Tuning a minibinder against L-rhamnose mutarotase

The target is L-rhamnose mutarotase from a Planctomycetota bacterium, an enzyme that interconverts the two anomers of the sugar rhamnose. The sequence used may be just one domain of the protein.

Target: MQDWWKLTDPLQEPLPTRQEGEWWSQWEEVFHYAGPAYDKSDVKLRYGSIVGVRQESLLAYTQLHAAVWPGVLSALGDVNIRNYSIYLGQVTPGEYVLFSYFEYIGGDFDADMKRMAADKVTQLWWTYTDPLQVRLPGAPQGAQWKAVEEVFHKN

The site includes the target's strands at S25–W27 and E149–K154, the nearby aromatic residues W24, F99 and Y101, and tryptophans near the N-terminus. The binder has 90 residues, and its first two strands start out paired with those target strands through backbone hydrogen bonds.

Starting binder: QKKTKVRVYVKIFPISDKNFEKFKEQLKEYLENNDDGDVDSVFLSPIPPVVIVIFRIIVDDDDDDDDDDDDEREIIAYFVFAILKKVLKQ

The predicted pose of the binder on its target:
């Protein structure tokens, strides 16, 4: 059987963040929020997104996310976000990237995201995190994070 | 009791618009037709050109500390990167 990762073998490069002897780099989870209990069968959408982070801001970013404010966590749960994680790693030397993943169990994602954006505690939180991030090419106008496409999921 | 270990895997891919769509379709077809038991989710970005893979690794050892729920979360988190076209500029 052909390993799917071999589709790119001619241009593959080991990443500086990989463990010795590993073909892949394992990235560190810097934030996790399970949210209120839920049934996995209720998940309507799964979202992945990426943003850059300045090397000089890594400590501040990880320290902020080690103790996310209760009001921010409450707002996340209230807008039906579940199982939310953020991972940190280096793509190439000096290029630090964050990847976020969350699940959504609500009925109207756009309305829920508007409710979160109107939450004043969340707005204040973003004034601390946004300056630490670097918008990547192709991020939508007015957004920090760039969505990435889910191409496979195993139920 | 099962526990999940977190793995982030990154790899670099060469991507152009045409190569990205072809790669995406080949990857989707491969994953749909091959049960790589631990793969939970795969995300793909053209810019930066990365493949992010969440692996769900089930650990059967559960005979230890039961008094900390945060440490027992079932986590499925992996990254796989295929990255940057080599800078040699085509």
């Amino acid at each position: 059987m052909q390993d799917w990762w071999k589709l790119t073998d001619p241009l593959q490069e080991p990443l500086p963040t990989r463990q010795e002897g590993e073909w892949w780099s394992q990235w560190e989870e810097v934030f996790h929020y399970a949210g209120p209990a839920y049934d996995k069968s209720d998940v309507k959408l799964r979202y992945g997104s990426i943003v850059g982070v300045r090397q000089e801001s890594l400590l501040a970013y990880t320290q902020l996310h080690a103790a996310v404010w209760p009001g921010v966590l409450s707002a996340l749960g209230d807008v039906n976000i579940r199982n939310y994680s953020i991972y940190l790693g280096q793509v190439t030397p000096g290029e630090y990237v964050l990847f976020s993943y969350f699940e959504y169990i609500g009925g109207d994602f756009d309305a829920d995201m508007k409710r979160m954006a109107a939450d004043k505690v969340t707005q204040l939180w973003w004034t601390y995190t946004d300056p630490l991030q670097v918008r990547l090419p192709g991020a939508p106008q007015g957004a920090q994070w760039k969505a990435v496409e889910e191409v496979f999921h195993k139920n | 009791q099962k526990k999940t270990k977190v793995r982030v895997y990154v790899k670099i891919f060469p991507i152009s618009d045409k190569n990205f769509e072809k790669f995406k379709e080949q990857l989707k077809e491969y994953l749909e037709n091959n049960d790589d038991g631990d793969v939970d989710s795969v995300f793909l970005s053209p810019i930066p050109p990365v493949v992010i893979v969440i692996f769900r690794i089930i650990v059967d050892d559960d005979d230890d500390d039961d008094d900390d729920d945060d440490d027992e979360r079932e986590i499925i988190a992996y990254f796989v990167f295929a990255i940057l076209k080599k800078v040699l500029k085509q």

All structures and binding effects here come from computation rather than measurement. Every substitution is in the binder, and each mutant is compared with the baseline, the best design so far.

What does I83V do in the second helix? Prediction: the substitution is neutral, and the baseline stands. Isoleucine has no steady target contact here, and the smaller valine only grazes the target's Q12 and L15, so little seems to be at stake.

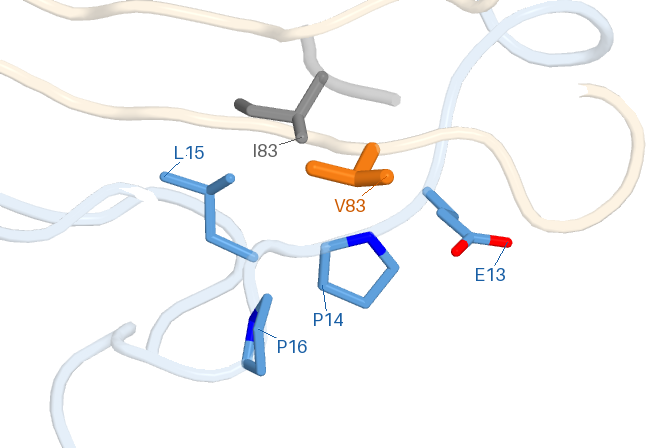
I83V near target residues E13 to P16, with the old side chain in gray, the new one in orange and the target in blue. These views use one predicted model apiece and draw its polar contacts as dashes; the text follows the consensus of the predictions, so the two can differ.

How does F43E fare in the second strand? Prediction: the modelled interface deteriorates, and the mutant is dropped. The phenylalanine rests against the target's G48, Y101 and V148–E150, whereas the glutamate version cannot be placed with confidence. Trading a broad ring for a negative charge beside two target glutamates probably costs packing and adds repulsion.

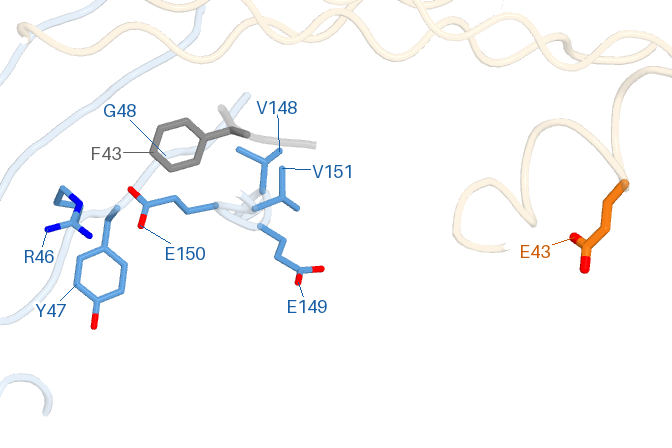
F43E overlaid on the earlier pose, near target residues R46 to G48 and V148 to V151.

What happens with A77G in the second helix? Prediction: affinity is much higher, and this becomes the baseline. Neither residue has a steady target contact, but the pose shifts. The binder's I52 gains the target's W27 and its R56 hydrogen-bonds to the backbone of target K154, while binder V8 and V10 lose contact with target Y87 and W27, respectively. Glycine usually destabilizes helices, so the benefit may be indirect, with the missing methyl letting the binder settle differently.

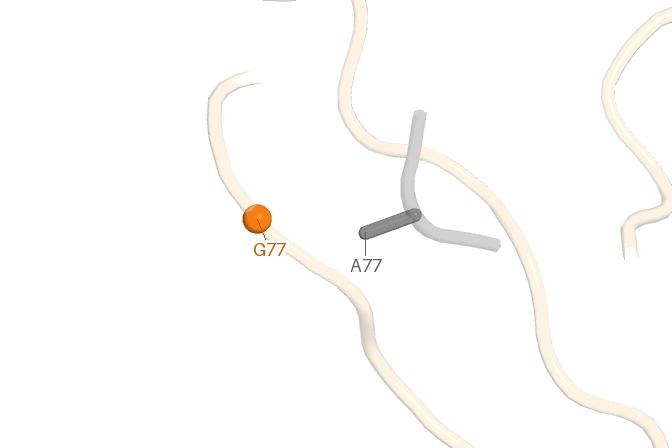
A77G, with the old binder overlaid on the new pose and no target residue close enough to show.

What about F43I/V51A? Prediction: the pair is strongly deleterious and is discarded. In the baseline, binder F43 also reaches the target's Y47 and F99, while binder V51 just brushes target W24. The mutant has no reliable placement. Isoleucine may be unable to cover the same surface as a ring, though the alanine could also contribute.

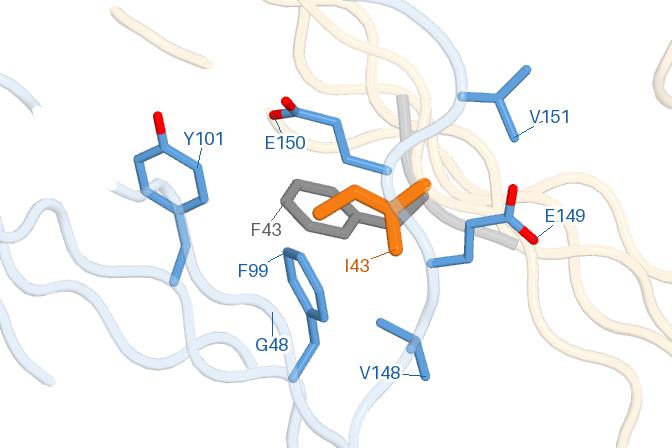
F43I among target residues G48, F99, Y101 and V148 to V151.

How does K11Q/L31M compare? Prediction: affinity is far lower, so neither substitution is kept. Binder K11 lightly touches the target's W24, and binder L31 lies against target F152. With a charge removed and a branched side chain made more flexible, the binding arrangement becomes uncertain. The two effects cannot be separated.

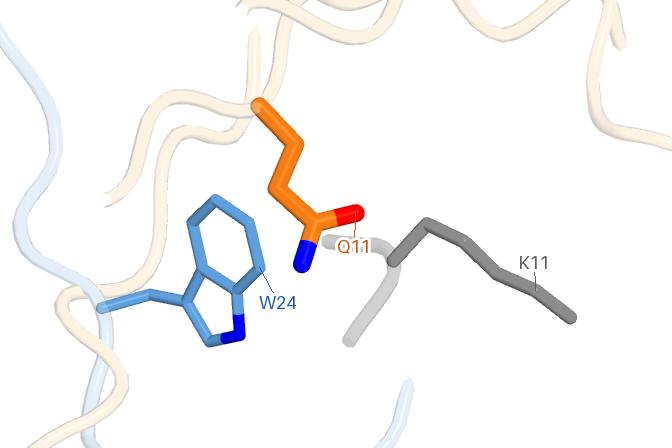
K11Q overlaid on the earlier pose, beside target W24.

What comes of I12W/F43T? Prediction: the modelled interface deteriorates sharply, and the baseline is unchanged. Binder I12 had contacted the target's L15 and P16, and binder F43 its broad patch, but the mutant yields no trustworthy pose. Tryptophan may crowd the first site, and threonine may leave the second underfilled. Either could be responsible.

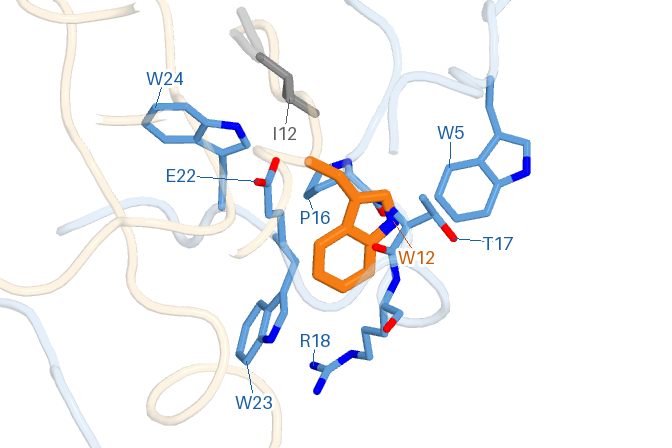
I12W overlaid on the earlier pose, near target residues W5, P16 to R18 and E22 to W24.

Does the extra methylene of D38E matter in the loop before the second strand? Prediction: affinity is lower, and the aspartate stays. A faint contact with the target's K154 disappears. Elsewhere, binder E32 gains target F152 and binder L84 loses target V91. These small changes do not clearly explain the result.

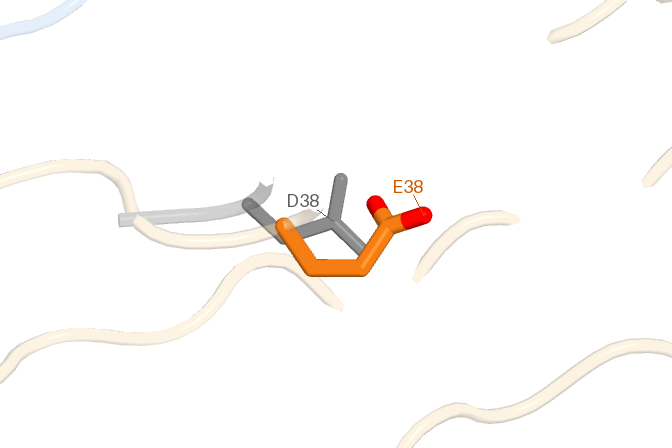
D38E, with no target residue close enough to show.

And the same exchange in the second strand, D40E? Prediction: it is deleterious and is not retained. Backbone hydrogen bonds to the target's H153 and K154 survive, and the longer side chain leans on H153, but its charge approaches target E103. The pose shifts, and among the contacts lost is the hydrogen bond from binder Y78 to target K40. Repulsion from E103 plausibly contributes.

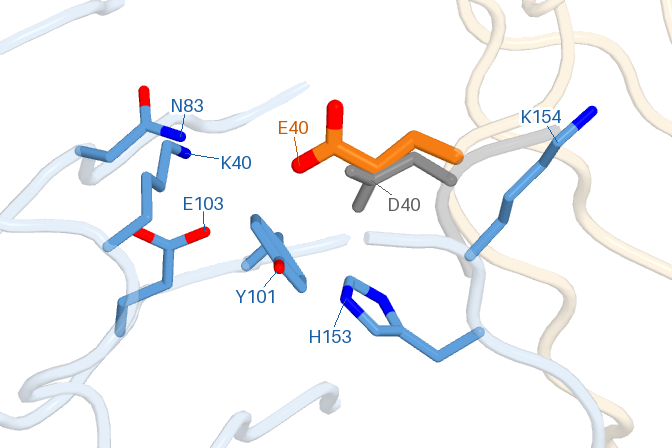
D40E near target residues Y101, E103, H153 and K154.

What does V53L do in the third strand? Prediction: the modelled interface improves greatly, making this the baseline, with A77G carried along. Valine contacted the target's W24, while leucine has no steady target contact in this model, and the binder adopts a different pose. The gain may come from that rearrangement, since no direct contact accounts for it.

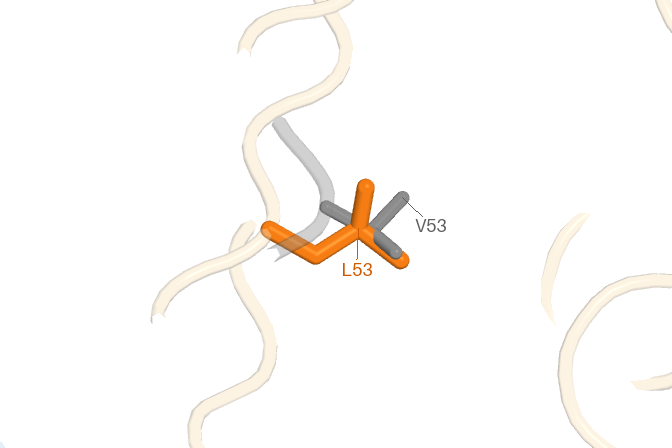
V53L, with the old binder overlaid on the new pose and no target residue close enough to show.

Does K5R make a difference in the first strand? Prediction: affinity is essentially unchanged, so lysine remains. Both side chains are positive, and neither steadily engages the target. Binder L84 loses contact with target P10 at no apparent cost.

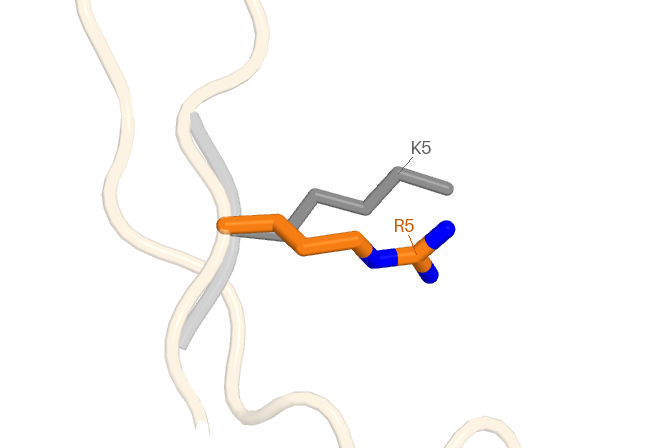
K5R, with no target residue close enough to show.

How does F43W/R73H perform? Prediction: the combination is neutral and is not adopted. Tryptophan keeps the phenylalanine's contacts and adds the target's R46 and Y47. Meanwhile, histidine gives up the arginine's salt bridge to target E22 and only skims W24. A large aromatic appears acceptable at binder position 43, although a gain there could be masking a loss at 73.

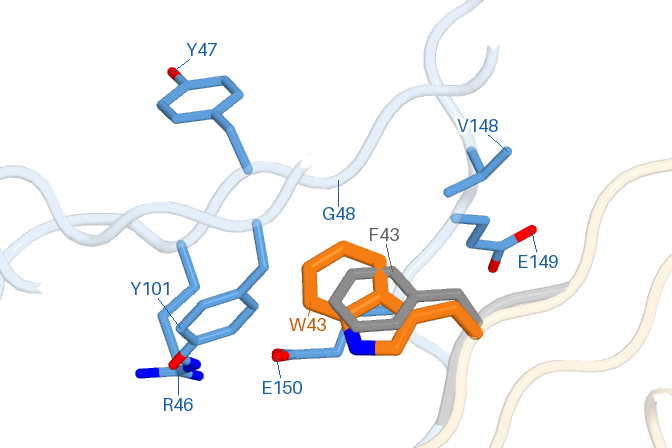
F43W among target residues R46 to G48, Y101 and V148 to E150.

What is the effect of S45D in the second strand? Prediction: the modelled interface is about as good as before, and serine stays. Aspartate keeps the contact with the target's V148 and forms a salt bridge with K146, but also sits near E149. Attraction and repulsion may roughly cancel.

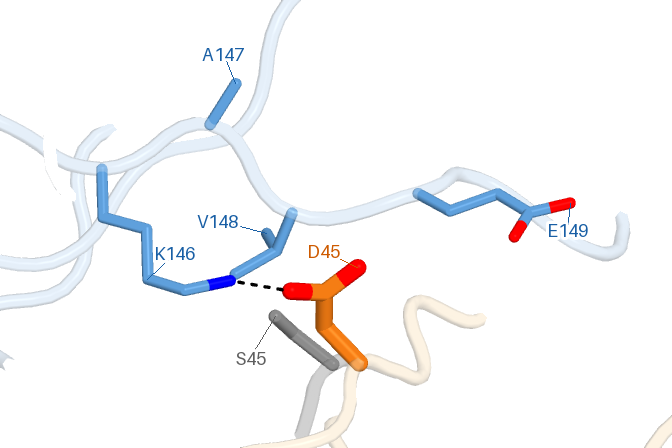
S45D beside target residues K146 to E149.

What happens when Y9F removes a hydroxyl from the first strand? Prediction: affinity falls steeply, and tyrosine is kept. Both rings lie against the target's W24 and Q26, yet the pose shifts. In the second helix, binder I76, F81 and L84 lose target W24, L15 and P10, respectively. The hydroxyl may help set the binder's position, though no hydrogen bond from it to the target is evident.

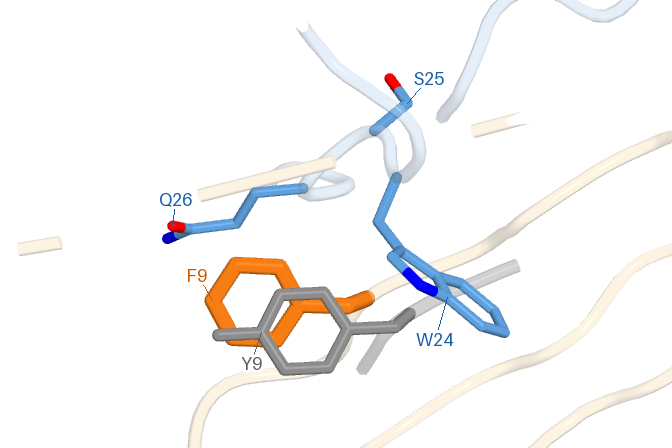
Y9F beside target residues W24, S25 and Q26.

Where does D40Y/S45L lead? Prediction: it is strongly deleterious and is set aside. Tyrosine preserves the backbone bonds to the target's H153 and K154, and leucine adds contacts with target I50 and K146. However, the pose shifts, separating binder I47 from target I50 and P137, and binder I52 from target W27. Extra bulk at either position may displace existing packing.

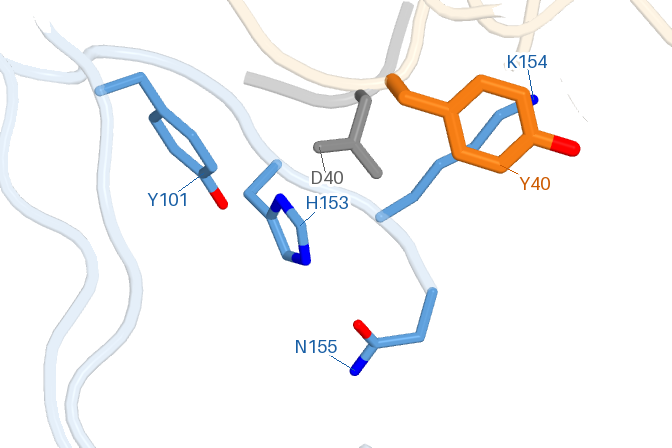
D40Y near target residues Y101 and H153 to N155.

What does L44I/D70R bring? Prediction: the pair is beneficial and becomes the baseline. Isoleucine keeps the backbone pairing with the target's E149 but loses leucine's contact with V151. Position 70 has no steady target contact before or after, and binder E74 loses a salt bridge to target R18. The contacts do not explain the gain. Isoleucine's preference for strands could help, as could a positive charge in a very acidic stretch of the binder, but neither is tested alone.

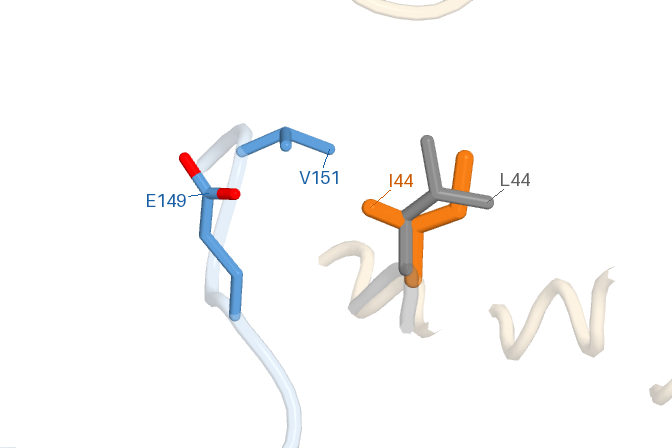
L44I beside target residues E149 and V151.

The best design overall carries L44I/V53L/D70R/A77G. Its predicted affinity is far higher than at the start, and its interface is modelled with confidence.

Final binder: QKKTKVRVYVKIFPISDKNFEKFKEQLKEYLENNDDGDVDSVFISPIPPVVILIFRIIVDDDDDDDDDDRDEREIIGYFVFAILKKVLKQ

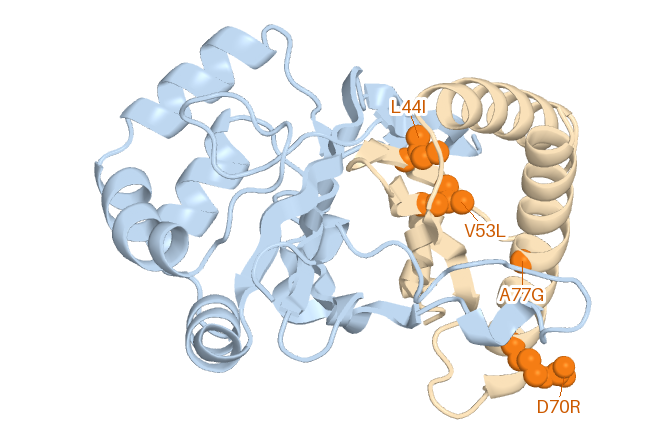
The final complex, with the target in pale blue, the binder in pale orange and the side chains that differ from the start as orange spheres.

For this target, the predictions favor backbone pairing along both strands: binder V8 and V10 with target W27 and S25, and binder D40, V42 and I44 with the target's E149–K154 stretch. They favor a large aromatic at binder position 43, over the target's G48, F99 and Y101, and tyrosine at 9, against W24 and Q26. In the final model, binder L53, F55, I76 and V80 also gather around target W24, while binder L31, V39 and V42 provide a hydrophobic surface for target F152.

Away from the main contacts, the predictions favor glycine at binder position 77 and leucine at 53, both probably acting through the pose, along with the I44/R70 pairing. They argue against an acid at 43, the loss of the hydroxyl at 9, and lengthening the aspartates at 38 and 40. Smaller side chains at 43 and added bulk at 12 or 45 also call for caution, though that evidence comes only from double mutants.